Client: The target is a HigA family addiction module antidote protein from Prevotellaceae.

Target sequence: MITLKDVDPNMIANNLTPQHVSAPGYLLADEIAERGITVERFAQLTGIDAESLRGIIDGQAPITPAHAMIFEAALGIRANIWLGLQADYDMQKERSNKSFVERLRSIRKIAAVL

Starting minibinder sequence: SEEERTLRFYLQTLADGDFTPEEFEALERRINAALAQMPDPDARGLLERATRKTKRKTLAAHQ

Here is the predicted structure of the unmutated complex.
Amino acid sequence: MITLKDVDPNMIANNLTPQHVSAPGYLLADEIAERGITVERFAQLTGIDAESLRGIIDGQAPITPAHAMIFEAALGIRANIWLGLQADYDMQKERSNKSFVERLRSIRKIAAVL
Amino acid sequence: SEEERTLRFYLQTLADGDFTPEEFEALERRINAALAQMPDPDARGLLERATRKTKRKTLAAHQ
């Protein structure tokens, strides 16, 4: 136990760099498990096919706004939480693309002198 | 909102972290302080559940 081992929100916030944000499907899997239901049962409840839910859980498919609204209805977790987590993940992926980041710098440089 | 940003921050930290029990205890104290300031009961419940899962994982890894 020391200051470096105490979790500092500011230090952890700085660690929200591209490789530390996971796709949000893990949270769906955790919440379903905490309620004692299977993915198949959740699929029946929501009308979302089980393969689509598994794609989300595995990080292979995004949570869409329609998904987020359904998850709010089924789980009580606000749609904006789901969408914010998805957006954070999507942004991290783009920020890790160095050629894209250089392109953005070029755009900003040109726009600043217009 | 600030509540949503705080929630996402701790959820990501819990999901991404590999904690010693001592490190987790310090994180848990900070999470409990944040929970006291979160008016949305669904947000609090989500963070509480995520914290318990990480606690169980941390204790299991260090027995």

Consultant: Every structure and binding outcome here is computed, and none is measured.

Client: How does the binder mutant D16Y fare compared with the starting design?

Consultant: It is predicted to fare about equally. Binder Asp16, in helix 1, hydrogen-bonds to target His20. Tyrosine lies against target Gln19 and His20 and bonds to the Ser22 backbone as the binder shifts. One set of contacts seems to replace another of similar worth, so the starting design remains the current lead.

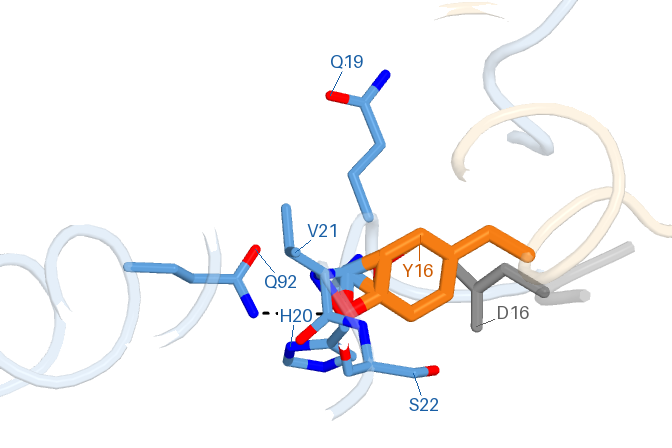
D16Y near target Gln19, His20 and Ser22, with the old side chain gray, the new one orange and target residues blue. Here and below, any dashes link polar atoms that lie close in one sampled model; the text counts only contacts that most of the models share.

Client: If we introduce A43Q, should we expect the binder to improve?

Consultant: Yes, a large improvement is expected. Binder Ala43, in helix 3, has no lasting contact with the target. Glutamine reaches the backbone of target Gly76 and Arg78, hydrogen-bonding to both and resting against Arg78. Loops often leave backbone groups free to pair with an amide, which probably explains the gain. The binder also resettles, bringing its Phe9 against target Thr17 and Pro18. This mutant becomes the current lead.

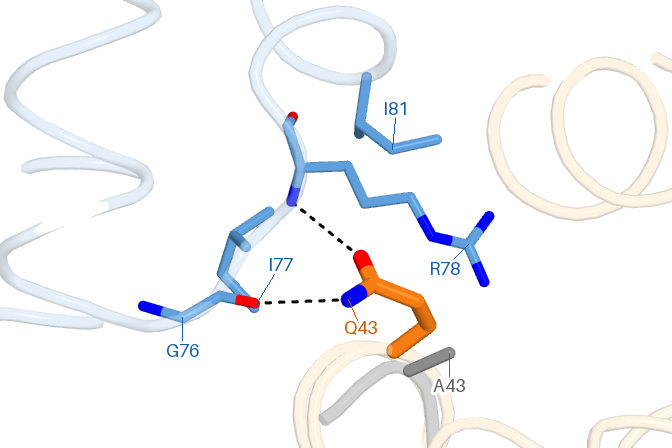
A43Q beside target Gly76, Ile77, Arg78 and Ile81.

Client: Up, down or flat: how does L11W affect binding?

Consultant: Down, in the prediction. Binder Leu11, in helix 1, touches target Leu27, and tryptophan adds Ser22, Tyr26 and Leu85. But the binder moves: despite new contacts elsewhere, its Gln12 loses a hydrogen bond to target Asp88 and its Ala15 leaves target Tyr26. The bulky ring may fit only by displacing its neighbors. Leucine stays.

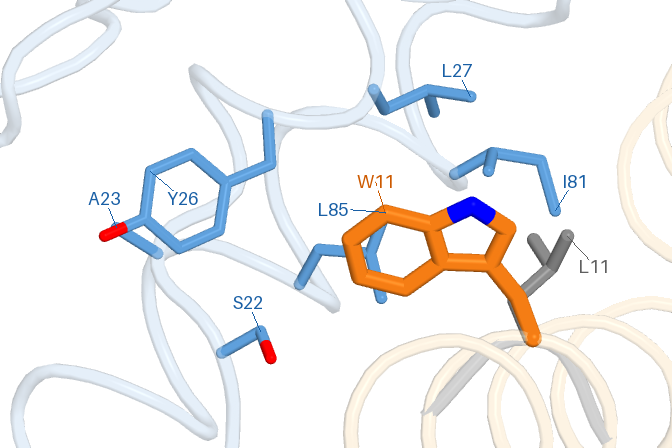
L11W among target Ser22, Tyr26, Leu27 and Leu85.

Client: Does E4D weaken or strengthen binding?

Consultant: It strengthens predicted binding. Binder Glu4, in helix 1, forms a salt bridge with target Arg78 and leans on Ile81, and aspartate does the same. The contacts don't explain the gain, though a shorter acid might give up less flexibility in making that bridge. E4D joins A43Q in the current lead.

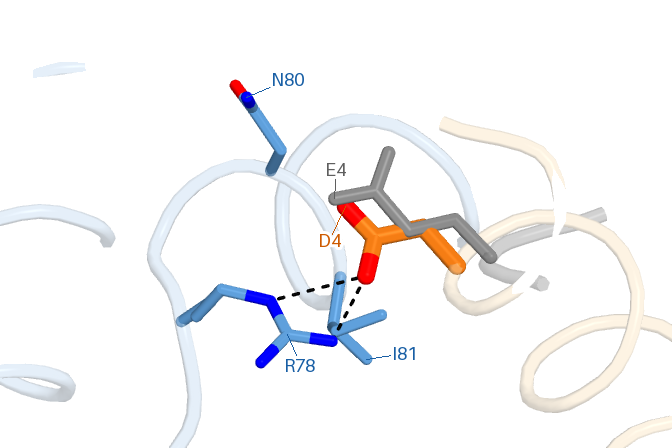
E4D with target Arg78, Asn80 and Ile81.

Client: What consequence does D16I+D40L+D42N have for binding?

Consultant: Modelled binding becomes much weaker. Binder Ile16 cannot make the hydrogen bonds that Asp16 now forms with the backbone of target Gln19 and His20. In a binder loop, Leu40 still touches target Arg78 but forfeits Asp40's salt bridge, and binder Glu3 loses its bridge to that arginine too. Binder Asn42 stays against target Gly76 and adds bonds to Arg35 and the Leu75 backbone. The lost polar pairings plausibly outweigh these, but no single substitution can be blamed. None is kept.

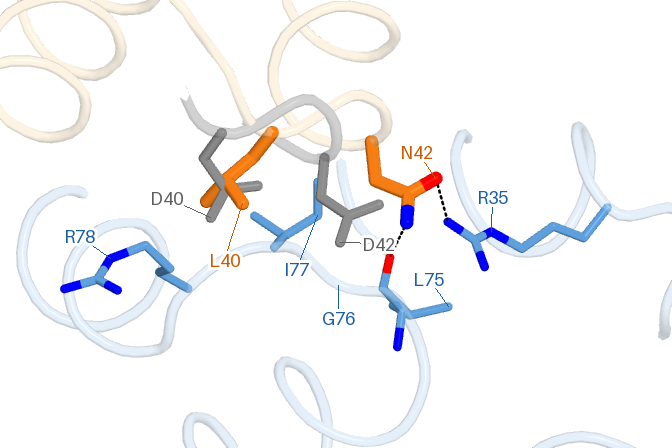
D42N and D40L near target Arg35, Leu75, Gly76 and Arg78.

Client: Assume Q12K is introduced. Is binding predicted to drop?

Consultant: No, it's predicted to stay level. Binder Gln12, in helix 1, touches target Val21 and Leu85 and hydrogen-bonds to Asp88. Lysine simply lies against Asp88, without the salt bridge its charge might suggest. In the shifted complex, binder Asp16 gains bonds to target Ser22, perhaps compensating. The current lead is unchanged.

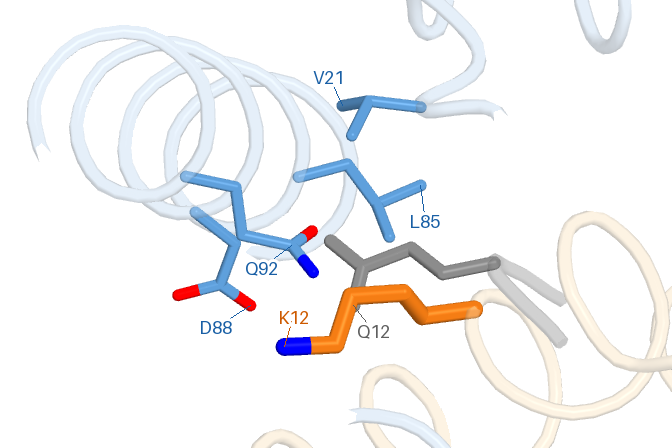
Q12K with target Val21, Leu85, Asp88 and Gln92.

Client: How does L11I+E23D+D40N fare against the current lead?

Consultant: It is predicted to fare worse. Binder Ile11 keeps target Leu27 and adds Leu85, while binder residue 23, in helix 2, goes from no stable contact to grazing target Asn14. Neutral Asn40 loses the binder's loop salt bridge to target Arg78. The links from binder Glu3 to target Arg78 and binder Gln43 to target Gly76 also go. A looser hold on that target loop is a likely cause, though the substitutions aren't separated here. The set is dropped.

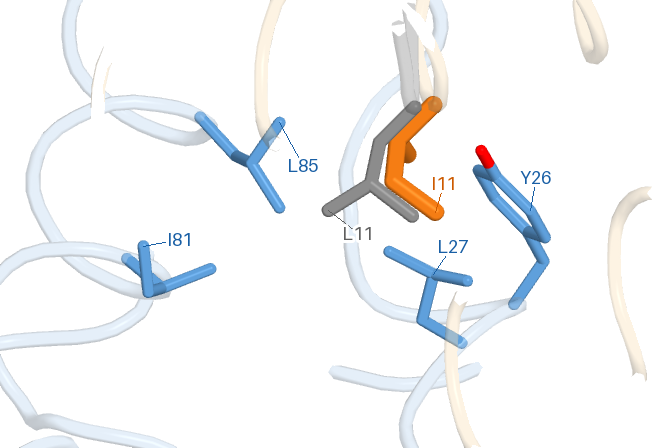
L11I among target Tyr26, Leu27, Ile81 and Leu85.

Client: Should we expect an improvement from F9K+D42S+A50K?

Consultant: No, expect a decline. Binder residue 9 has no firm partner before or after, and binder Ser42 only brushes target Gly76, where Asp42 sits snugly. Binder Lys50, in helix 3, makes new salt bridges with target Asp30 and Glu31. Yet the binder shifts, and its Glu3, Leu11 and Gln12 lose their respective links to target Arg78, Leu27 and Asp88. The added charge pairs apparently don't cover those losses, and the current lead stands.

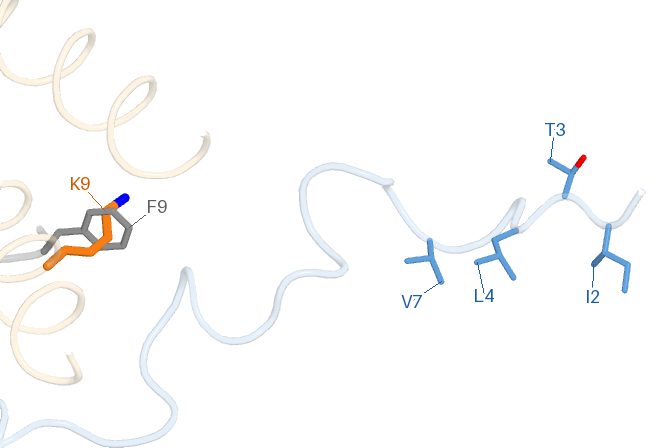
F9K with target Ile2, Thr3, Leu4 and Val7.

Client: Is binding up, down or flat with R30E?

Consultant: Flat, as computed. Binder Arg30, in helix 2, skims target Asp8, whereas glutamate rests against target Ala13. Such indifference to a charge reversal suggests a peripheral position. Arginine stays.

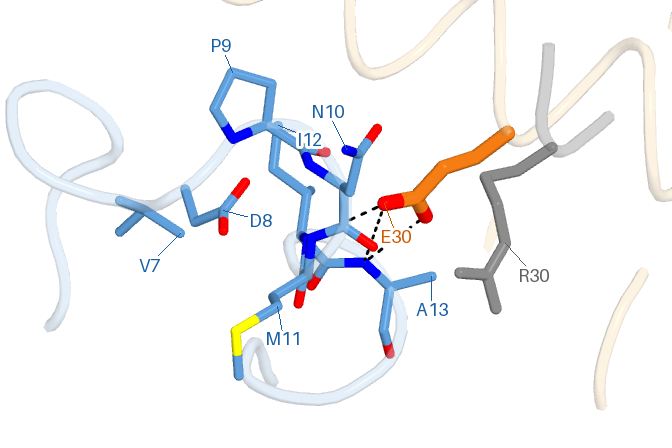
R30E beside the target stretch from Val7 to Ala13.

Client: Does E23T strengthen or weaken binding?

Consultant: Neither; predicted binding is steady. Binder Glu23 has no consistent partner, while threonine meets target Lys5, and binder Asp16 gains contacts with target Val21 and Ser22. These additions seem to be worth little, and the substitution isn't carried forward.

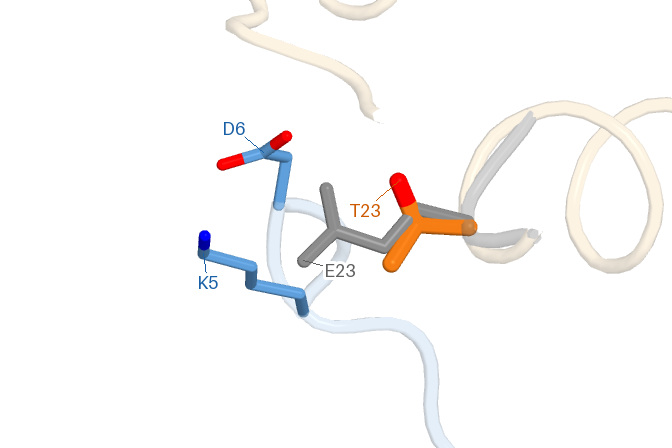
E23T near target Lys5 and Asp6, with the old binder laid onto the new pose.

Client: What does R30I+D40Y+Q43L do to binding?

Consultant: Binding is predicted to become far weaker. Binder residue 30 remains marginal. Binder Tyr40 and Leu43 both lie against target Arg78, but tyrosine gives up the salt bridge, and leucine, despite reaching target Ile81, cannot hydrogen-bond to the loop backbone. Binder Glu3 loses its bridge as well. Individual effects are unresolved, but this target loop appears to need polar partners. The current lead holds.

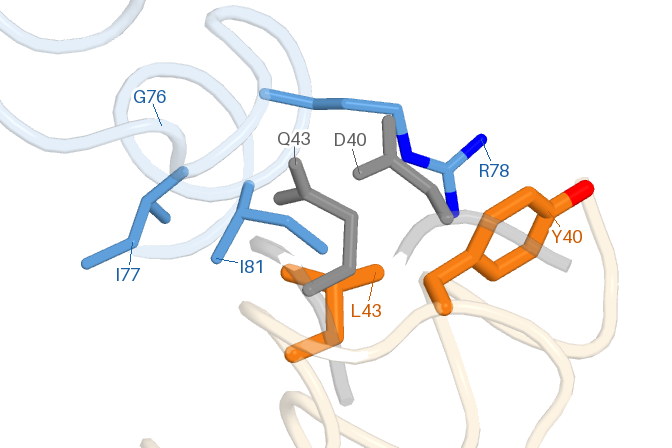
Q43L and D40Y beside target Gly76, Ile77, Arg78 and Ile81.

Client: Suppose we make R49Y. Is binding predicted to drop?

Consultant: Yes, it's predicted to drop sharply. Binder Arg49, in helix 3, pairs with target Glu31 and touches Glu34, although target Arg35 brings a like charge close. Tyrosine contacts target Asp30 and Glu34 without a salt bridge, and binder Leu46 parts from target Leu27 and Glu31. This mostly acidic helix face probably favors a positive charge here, so arginine is retained.

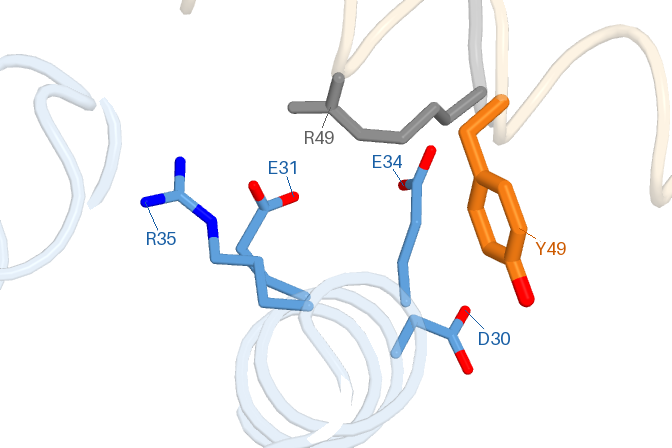
R49Y facing target Asp30, Glu31, Glu34 and Arg35.

Client: Briefly, how does D16Q compare with the current lead?

Consultant: It fares about equally in the prediction. Binder Asp16 touches target Pro18 and His20 and bonds to the backbone of Gln19 and His20. Glutamine makes only glancing contact with all three, suggesting those bonds are dispensable. The current lead keeps aspartate.

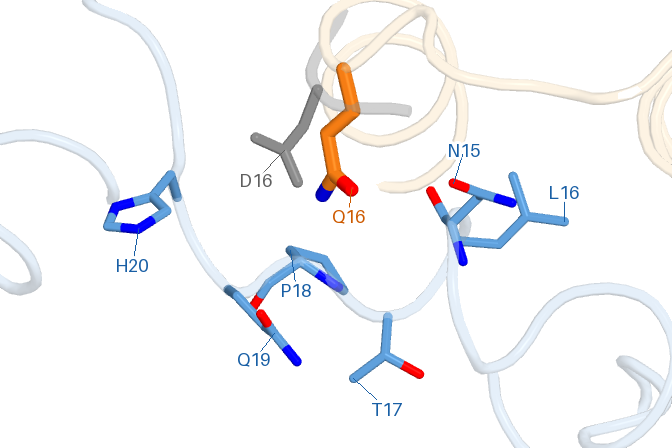
D16Q near target Pro18, Gln19 and His20.

Client: Would E23D be expected to improve the binder?

Consultant: No, expect no meaningful change. Binder Glu23 holds nothing steadily, and the shorter aspartate scarcely reaches target Lys5. It isn't adopted, but its neutrality suggests that the decline with L11I+E23D+D40N comes from the other substitutions.

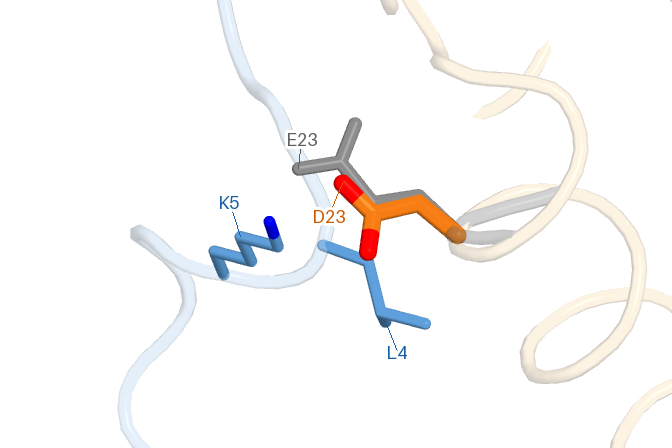
E23D near target Leu4 and Lys5, with the old binder superimposed on the new pose.

Client: Up, down or flat for L11Y?

Consultant: Far down, by prediction. Tyrosine keeps binder Leu11's contact with target Leu27 and adds Ile77, but the binder is repositioned. Its Gln12 trades the bond to target Asp88 for one to the Ser22 backbone, and its Leu46 and Lys53 lose packing against target Glu31 and Asp30. As with tryptophan, an aromatic ring here seems to disturb the surrounding fit. Leucine remains.

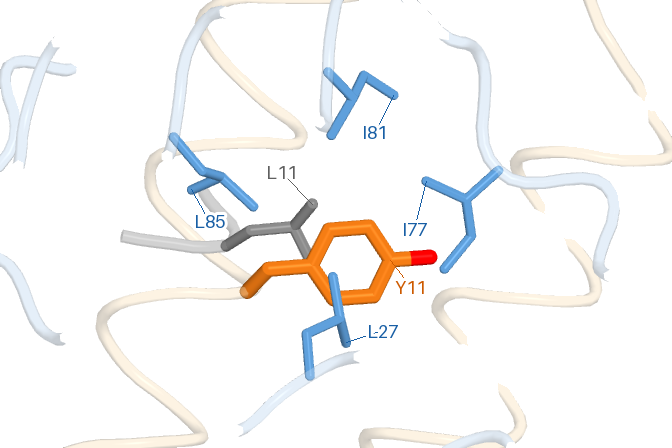
L11Y among target Leu27, Ile77, Ile81 and Leu85.

Client: Does R5V+L7W+D16S weaken or strengthen binding?

Consultant: It greatly weakens modelled binding. All three lie in binder helix 1. Val5 grazes target Ile2 where arginine has no regular partner, Trp7 meets target Ile81 as leucine does, and Ser16 loses aspartate's bonds to the target backbone. The binder shifts, and its Glu3 and Asp40 both lose their bridges to target Arg78. Crowding by tryptophan is one possible cause, though it isn't isolated. None is carried forward.

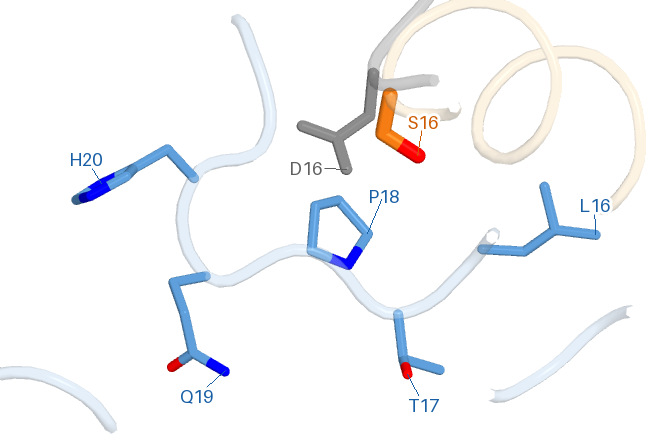
D16S beside the target stretch from Leu16 to His20.

Client: What is the consequence of Q12K+L35A+L46A?

Consultant: Predicted binding becomes stronger. Binder Lys12 lies along target Asp88 and hydrogen-bonds to Gln92, replacing glutamine's bond to Asp88. Binder residue 35, in helix 2, has no stable target contact either way. In helix 3, binder Ala46 keeps target Ile77 but gives up leucine's contacts with Leu27 and Glu31. The binder resettles, its Leu11 backbone bonding to target Tyr26 and its Asp16 to target Ser22. Since Q12K alone is neutral, one or both alanines probably contribute, perhaps by allowing a better seating. All three enter the current lead.

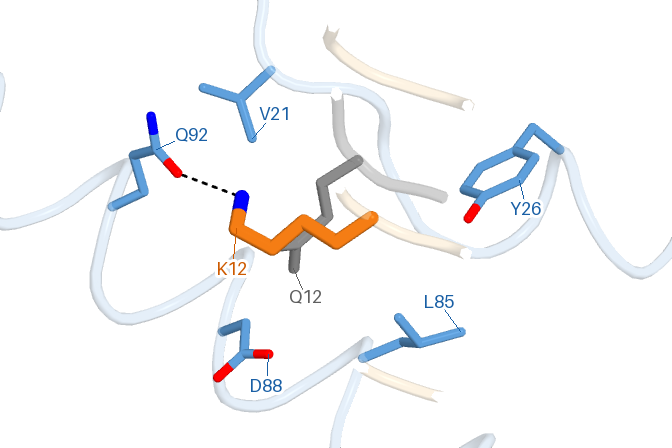
Q12K with target Tyr26, Leu85, Asp88 and Gln92.

Client: Assume L7Y is introduced. Is binding predicted to fall?

Consultant: Yes, it's predicted to fall steeply. Tyrosine touches target Ile81 just as binder Leu7 does, but the binder moves. Its Lys12 gains a salt bridge with target Asp88, while its Glu3 loses the bridge to target Arg78 and its Gln43 the bond to target Gly76. The larger ring may lever the binder off that loop, consistent with the mutant containing L7W. Leucine is kept.

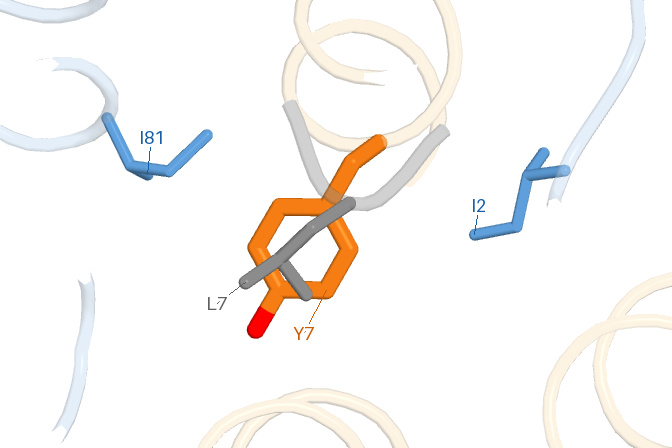
L7Y with target Ile2 and Ile81.

Client: Which design is best overall?

Consultant: The one carrying E4D+Q12K+L35A+A43Q+L46A. It is predicted to bind far better than the start, with a confidently modelled interface.

Final sequence: SEEDRTLRFYLKTLADGDFTPEEFEALERRINAAAAQMPDPDQRGALERATRKTKRKTLAAHQ

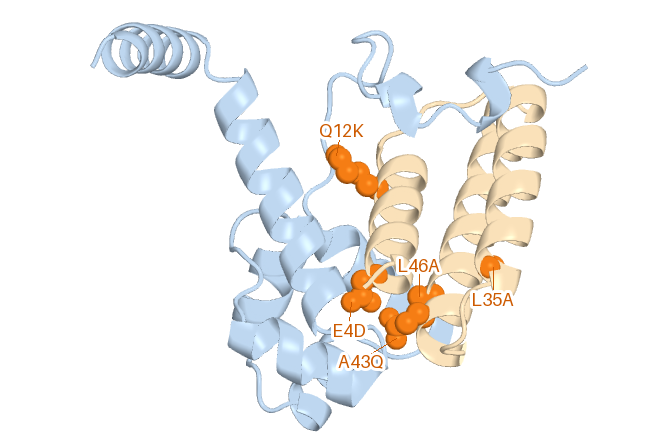
The whole final complex, with the target pale blue, the binder pale orange and side chains that differ from the start as orange spheres.

Client: What does this target want from a binder?

Consultant: The predictions favor a polar grip on the target loop from Gly76 to Arg78: binder Gln43 bonding to its backbone, and binder Glu3, Asp4 and Asp40 pairing with the arginine. They also favor positive charge on binder helix 3, most clearly Arg49 opposite target Glu31, with binder Lys53 and Arg56 meeting target Asp30 and Glu34.

On binder helix 1, leucines at 7 and 11 suit target Ile81 and Leu85, while binder Arg8 and Lys12 engage target Asp88 and Gln92. That lysine and the alanines at binder positions 35 and 46 are supported only as a set. Binder positions 16, 23 and 30 tolerate the single substitutions tried.

The predictions argue against aromatic rings at binder positions 7, 11 and 49, and against combinations that remove the binder's Asp40 charge or Gln43 amide. Extra contacts seldom help when they come at the expense of the network around target Arg78.